Engineer: The target is a signal transduction histidine kinase from Alphaproteobacteria.

Target sequence: MGFDLHGRAVLVVEDDFYLADDTRQFLEDAGAEVLGPVSAAEEALSLLEIRRPDCAVVDVNLGAGPSFGLASALQARGIPFVFLTGYDRDIVPAEFRDVPCLQKPVDPGKVVGAIVTLESGARNYSKK

Starting minibinder: SRLVLVLVRVRDADSDRWRSYTVYVPADAGDGDPAARRLRESVESVEEEDGRWTLTVRPGDLIVEASAKGKVPLSVLLRAAARVLRRLQ

Modelled complex:
């Protein structure tokens, strides 16, 4: 285990260019294939129709305030994910209370660590 | 004109490590692009799975996969692949 994401695909949805690029770089350095980064929920949904990621990193606010439509779509598809947020955690609806949430400003290494933890659980299911 | 989102995946032939790029190409893109025409000669396969079409080309020591939702002209997938390859030069 550890920080090895070889063979895994991670979707990154974040409208802050520098955070998105840093996150992609750290994930790629860990061996992941990064889908995106994309800056809008509609783009993310379009990518999901082409390739299913193993997990995702999703910003709560993609420029128009908090939005949870993409999170709902990921849950419906059984794709594990983590939130990034610049808001207090209590804006996250109760239906997502078990989703890991990282408060901005966030260290990309902590994002990678959260993804590795998520992937370990999901990989065990996929192997079965 | 309508744009098609194409996911382009690239790796070295002797590696299992893919890198992905998102490219938008006009749905009516033709065969006018010389780099895309050149890639047509390197096509290995065109496969359909679950409503997704994937073109595989092998230019030199690379393997490139270009995928889109639904059936699109081969020229659209080739155009996307060529654009990514130019970025990697």

Analyst: All structures and outcomes here are model predictions, so experiments might show something different.

Engineer: In the first round, how does valine in place of the binder's Ser20 affect the bound state?

Analyst: It is predicted to be greatly destabilised. Ser20, on strand 2, lies against the target's Glu33 and hydrogen bonds to it. Valine has no hydroxyl to offer that carboxylate, which may be why no reliable complex emerges. The starting design remains the parent.

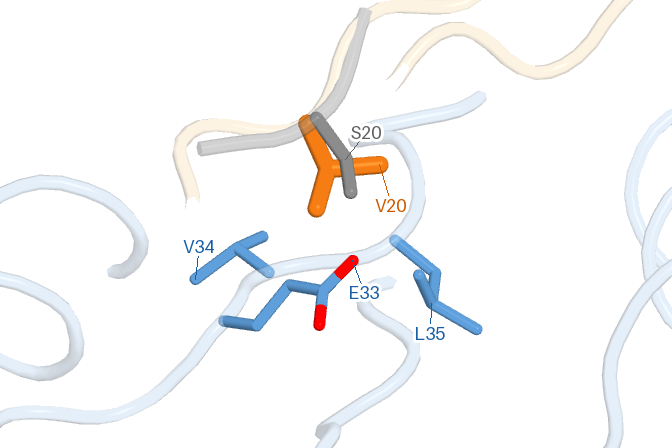
Valine (orange) in place of binder Ser20 (gray), overlaid on the parent's pose, with target Glu33, Val34 and Leu35 in blue. Throughout, dashed lines are the polar contacts of just the one model drawn; only those that persist from model to model count as bonds in the text.

Engineer: Weaker or stronger: the binder with aspartate in place of Arg19 and valine in place of Thr22?

Analyst: Far weaker, by prediction, with no dependable placement on the target. Both sit on strand 2, where Arg19 forms a salt bridge with target Glu28 and Thr22 grazes target Gly36 and Leu47. Aspartate could repel Glu28, but this round alone cannot separate the mutations.

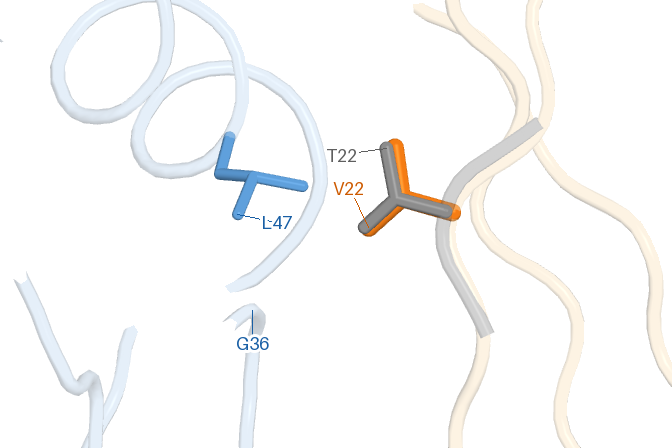
Valine in place of binder Thr22, overlaid on the parent's pose beside target Gly36 and Leu47.

Engineer: What does asparagine in place of the binder's Thr22 do to binding?

Analyst: Negative, and heavily so in the prediction. Threonine's light contact gives way to an uncertain binding position. A polar amide probably suits the hydrophobic surface around target Leu47 poorly.

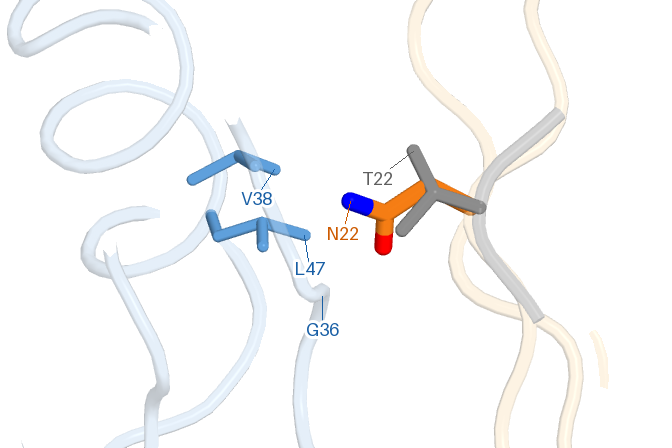
Asparagine in place of binder Thr22, overlaid on the parent's pose near target Gly36, Val38 and Leu47.

Engineer: How would you characterise the bound state with only valine in place of Thr22?

Analyst: Stabilised, according to the model, so this becomes the parent. Valine rests against target Val38 and Leu47, and binder Leu5 gains contact with target Glu43. Exchanging a hydroxyl for a methyl keeps the shape and seems to match this hydrophobic patch. It also points to Asp19 as the problem in the earlier pair.

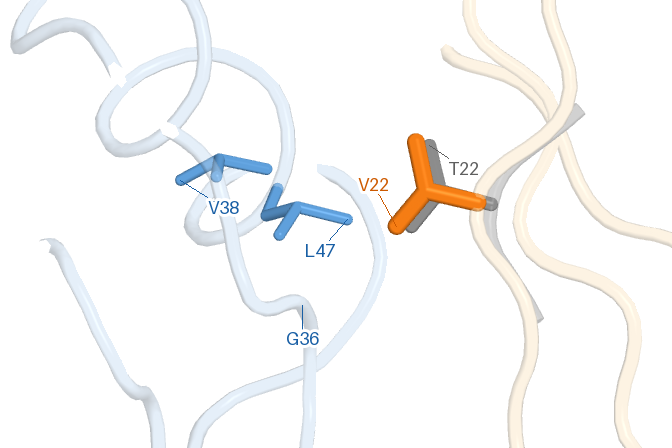
Valine in place of binder Thr22, with target Gly36, Val38 and Leu47.

Engineer: Is the binder weaker or stronger with aspartate in place of Tyr24?

Analyst: Much weaker, as computed. Tyr24, on strand 2, hydrogen bonds to Glu43 on a target helix, whereas the variant has no convincing docked arrangement. Aspartate is shorter and would bring a negative charge toward that glutamate, a likely cause.

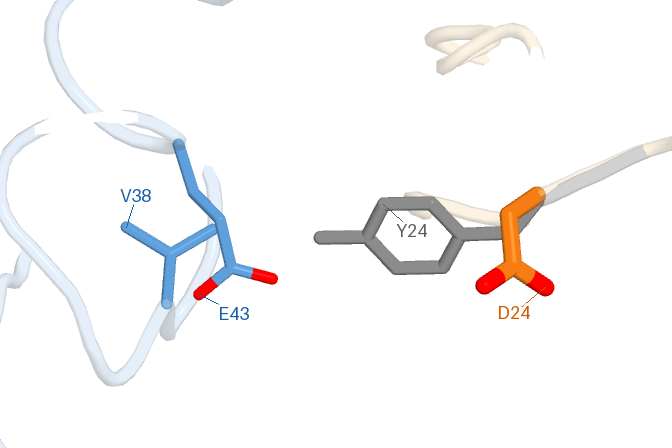
Aspartate in place of binder Tyr24, overlaid on the parent's pose near target Val38 and Glu43.

Engineer: What's the effect on binding of glycine in place of the binder's Arg17?

Analyst: Strongly negative in the model. This loop arginine hydrogen bonds to the backbone of target Glu28, and with glycine the binder cannot be placed reliably. Losing the side chain and loosening the loop could both contribute.

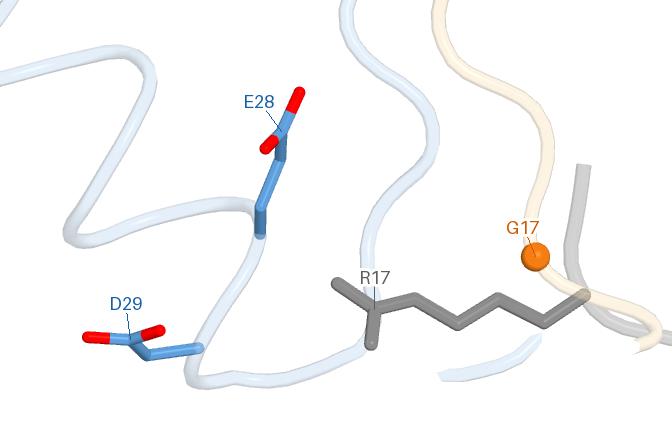
Glycine in place of binder Arg17, with target Glu28 and Asp29.

Engineer: What happens to the bound state with tyrosine in place of the binder's Arg9 and isoleucine in place of its Arg52?

Analyst: It is predicted to be severely destabilised. On strand 1, Arg9 makes a salt bridge with target Glu33. Tyrosine instead hydrogen bonds to target Glu33 and Arg51 and touches Leu35. Binder Trp18 and Ser20 lose their contacts with Glu33, and Ser20 bonds to the backbone of target Val34. On strand 4, isoleucine keeps Arg52's packing against target Ile50 but loses the hydrogen bond to its backbone. I suspect the disruption around Glu33, though either mutation could be responsible.

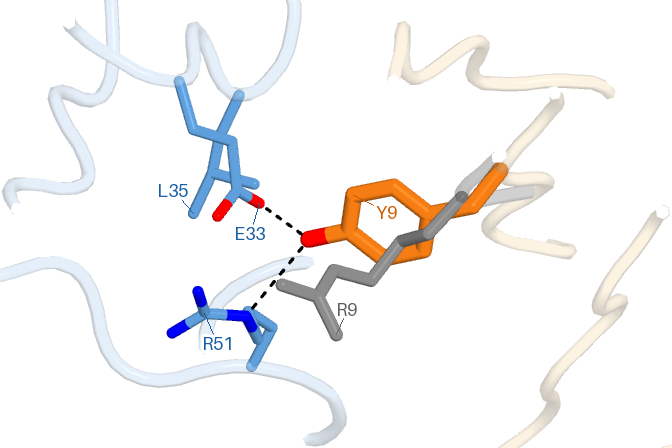
Tyrosine in place of binder Arg9, with target Glu33, Leu35 and Arg51.

Engineer: Weaker or stronger with leucine in place of the binder's Val6?

Analyst: Neither: predicted binding is about the same. This strand 1 position has no lasting contact with the target as valine or leucine, and the parent stays unchanged.

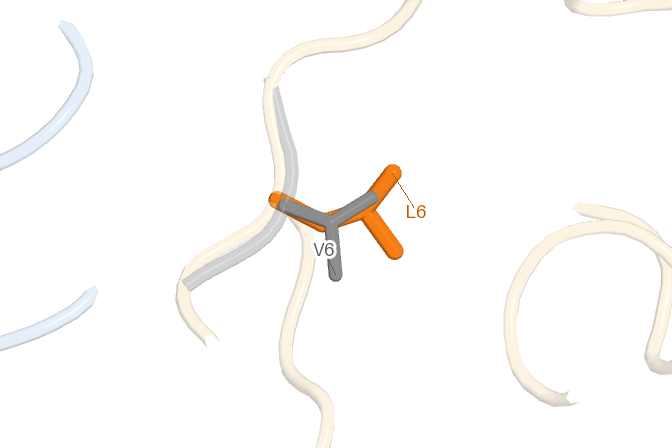
Leucine in place of binder Val6, with no target residue near enough to show.

Engineer: Briefly, what is the effect of asparagine in place of the binder's Ser20?

Analyst: Very negative for modelled binding. The parent's serine hydrogen bonds to target Glu33 and has a backbone hydrogen bond with target Arg24, while asparagine yields no trustworthy complex. Since valine fares badly too, the site appears to need a side chain that is both small and polar.

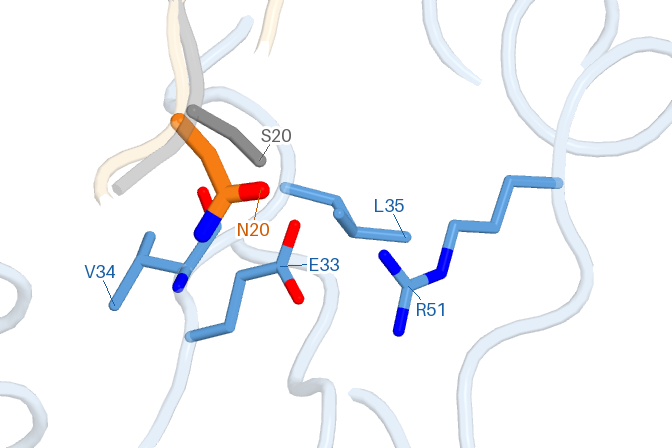
Asparagine in place of binder Ser20, overlaid on the parent's pose near target Glu33, Val34, Leu35 and Arg51.

Engineer: How does the bound state respond to that same asparagine together with lysine in place of the binder's Arg9?

Analyst: The model has it greatly destabilised, with no settled binding position. Both original residues engage target Glu33. Lysine retains the positive charge, but Asn20 is so damaging alone that lysine's own effect cannot be read.

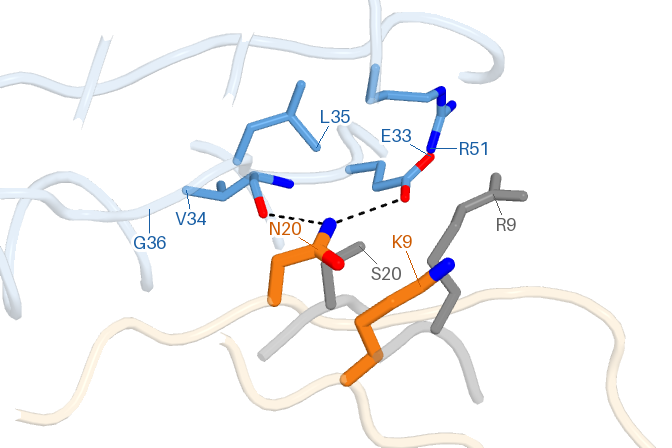
Asparagine in place of binder Ser20 and lysine in place of Arg9, with target Glu33, Val34, Leu35 and Arg51.

Engineer: Does histidine in place of Tyr24 make the binder weaker or stronger?

Analyst: Stronger, by prediction, and it is carried forward. Histidine keeps the hydrogen bond to target Glu43 and also packs against that residue. Its smaller ring may fit more snugly while still supplying a donor, which aspartate lacks.

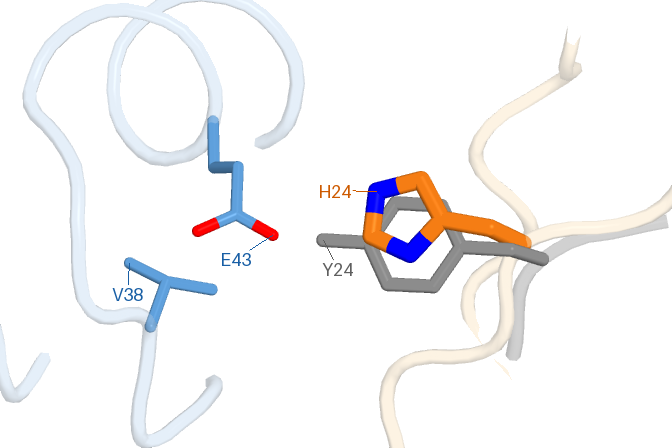
Histidine in place of binder Tyr24, with target Val38 and Glu43.

Engineer: What's the effect of tyrosine in place of the binder's Arg9, on its own?

Analyst: Sharply negative for predicted binding. Hydrogen bonds to target Glu33 and Arg51 replace the salt bridge. Binder Ser20 again trades its Glu33 hydrogen bond for the target's Val34 backbone, Trp18 leaves Glu33, and binder Leu7 loses target Arg51, although binder Arg19 gains contact with target Arg24. Arginine's charge pairing and the surrounding contacts apparently outweigh any repulsion from nearby Arg51.

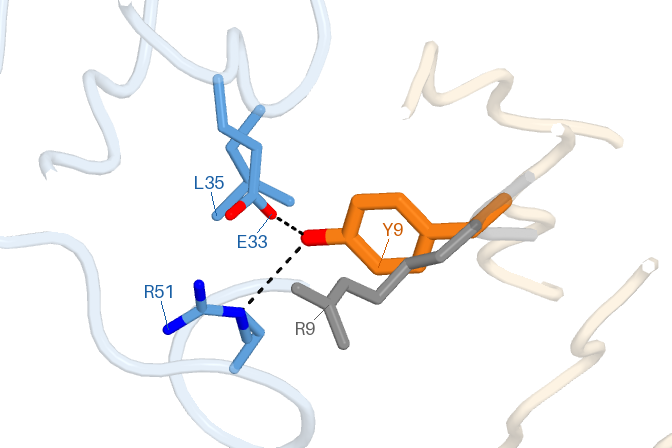
Tyrosine in place of binder Arg9, beside target Glu33, Leu35 and Arg51.

Engineer: How would you describe the bound state with leucine in place of the binder's Val6 and valine in place of its Arg52?

Analyst: Stabilised in the prediction, and both mutations join the parent. Leu6 still makes no steady target contact. Val52 packs against target Ile50 without arginine's hydrogen bond to that backbone. Leu6 alone is neutral in an earlier parent, so valine is the likelier contributor. A compact hydrophobic group may suit Ile50, but the contacts do not really explain the gain.

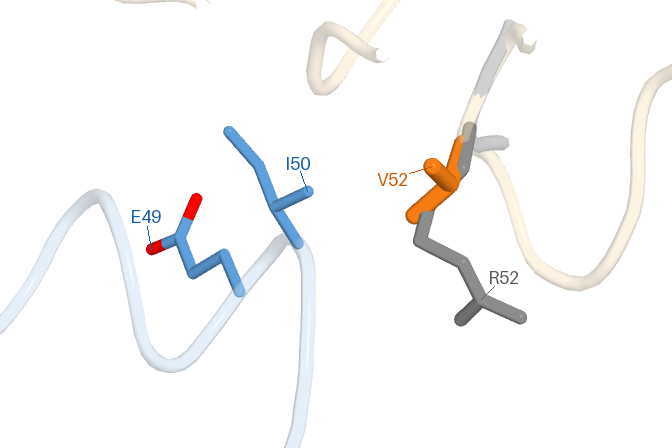
Valine in place of binder Arg52, with target Glu49 and Ile50.

Engineer: Weaker or stronger: the binder with lysine in place of Arg17?

Analyst: Neither, as modelled, so the parent keeps arginine. Lysine gives up contact with target His6 and Gly31 but preserves the hydrogen bond to the Glu28 backbone. Taken with glycine's result, this suggests the bond matters more than that packing.

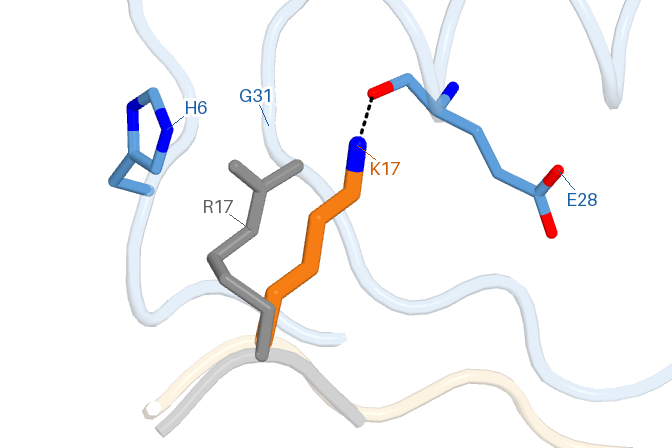
Lysine in place of binder Arg17, with target His6, Glu28 and Gly31.

Engineer: What is the effect of threonine in place of the binder's Arg9 and phenylalanine in place of its Ser67?

Analyst: Negative, for computed binding. Threonine only brushes target Glu33 and Arg51, so the salt bridge goes, as does binder Trp18's contact with Glu33. On strand 5, phenylalanine leans on target Ile50, which serine hardly reaches. The lost charge pair plausibly dominates, though neither mutation is isolated.

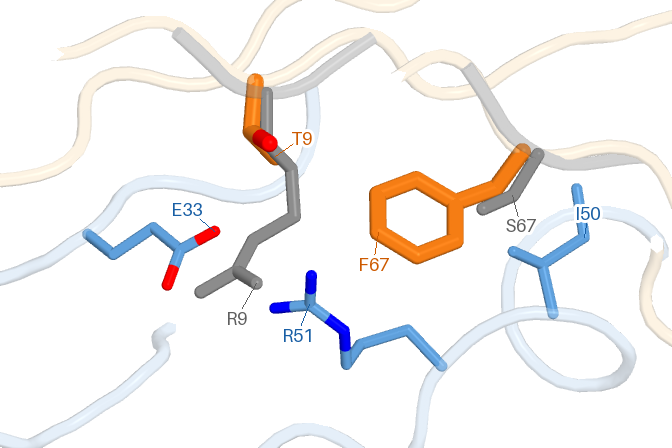
Threonine in place of binder Arg9 and phenylalanine in place of Ser67, with target Glu33, Ile50 and Arg51.

Engineer: What is the impact on the bound state of asparagine in place of the binder's Arg19 and tyrosine in place of its Val22?

Analyst: A large predicted destabilisation. Asparagine loses the salt bridge to target Glu28 and finds no steady partner. Tyrosine contacts target Gly36 and Val38 and hydrogen bonds to the Pro37 backbone, but gives up Leu47. Binder Leu5 loses its packing with target Glu43, and binder His24 its hydrogen bond to it. The bulky ring may push that region apart, but its share of the loss is uncertain.

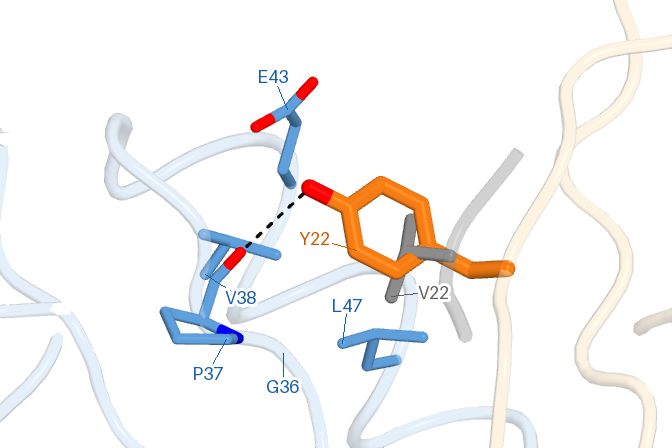
Tyrosine in place of binder Val22, with target Gly36, Pro37, Val38, Glu43 and Leu47.

Engineer: Which design ranks best overall?

Analyst: The one with leucine in place of Val6, valine in place of Thr22, histidine in place of Tyr24 and valine in place of Arg52. Its predicted binding is far better than the start's, and its interface is modelled with confidence.

Its sequence: SRLVLLLVRVRDADSDRWRSYVVHVPADAGDGDPAARRLRESVESVEEEDGVWTLTVRPGDLIVEASAKGKVPLSVLLRAAARVLRRLQ

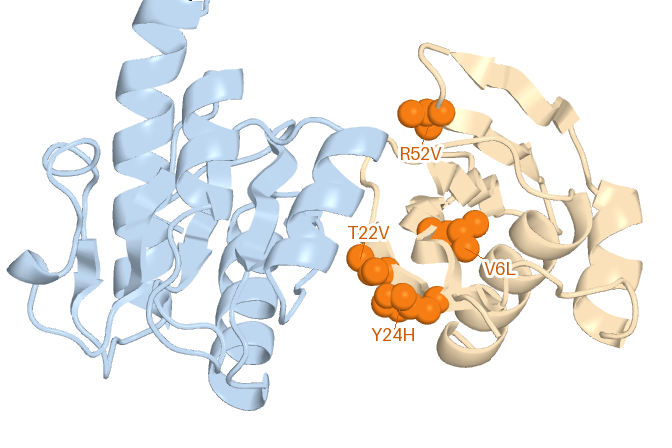
The whole final complex, with the target pale blue, the binder pale orange and side chains that differ from the start as orange spheres.

Engineer: What does this target want from a binder?

Analyst: The predictions favor positive charges and hydrogen bond donors facing its glutamates. Target Glu33 is held by binder Arg9 and the small hydroxyl side chain of Ser20, with Trp18 alongside. Target Glu28 pairs with binder Arg19, while its backbone accepts a bond from arginine or lysine at binder position 17. Target Glu43 prefers histidine to tyrosine at binder position 24.

They also favor compact hydrophobic side chains against the target's Val38, Leu47 and Ile50, supplied by binder Val22 and probably Val52, with support from Leu5 and Leu7. On the binder, they argue against acids at 19 or 24, glycine at 17, larger residues at 20, uncharged replacements at 9, and polar or possibly bulky side chains at 22.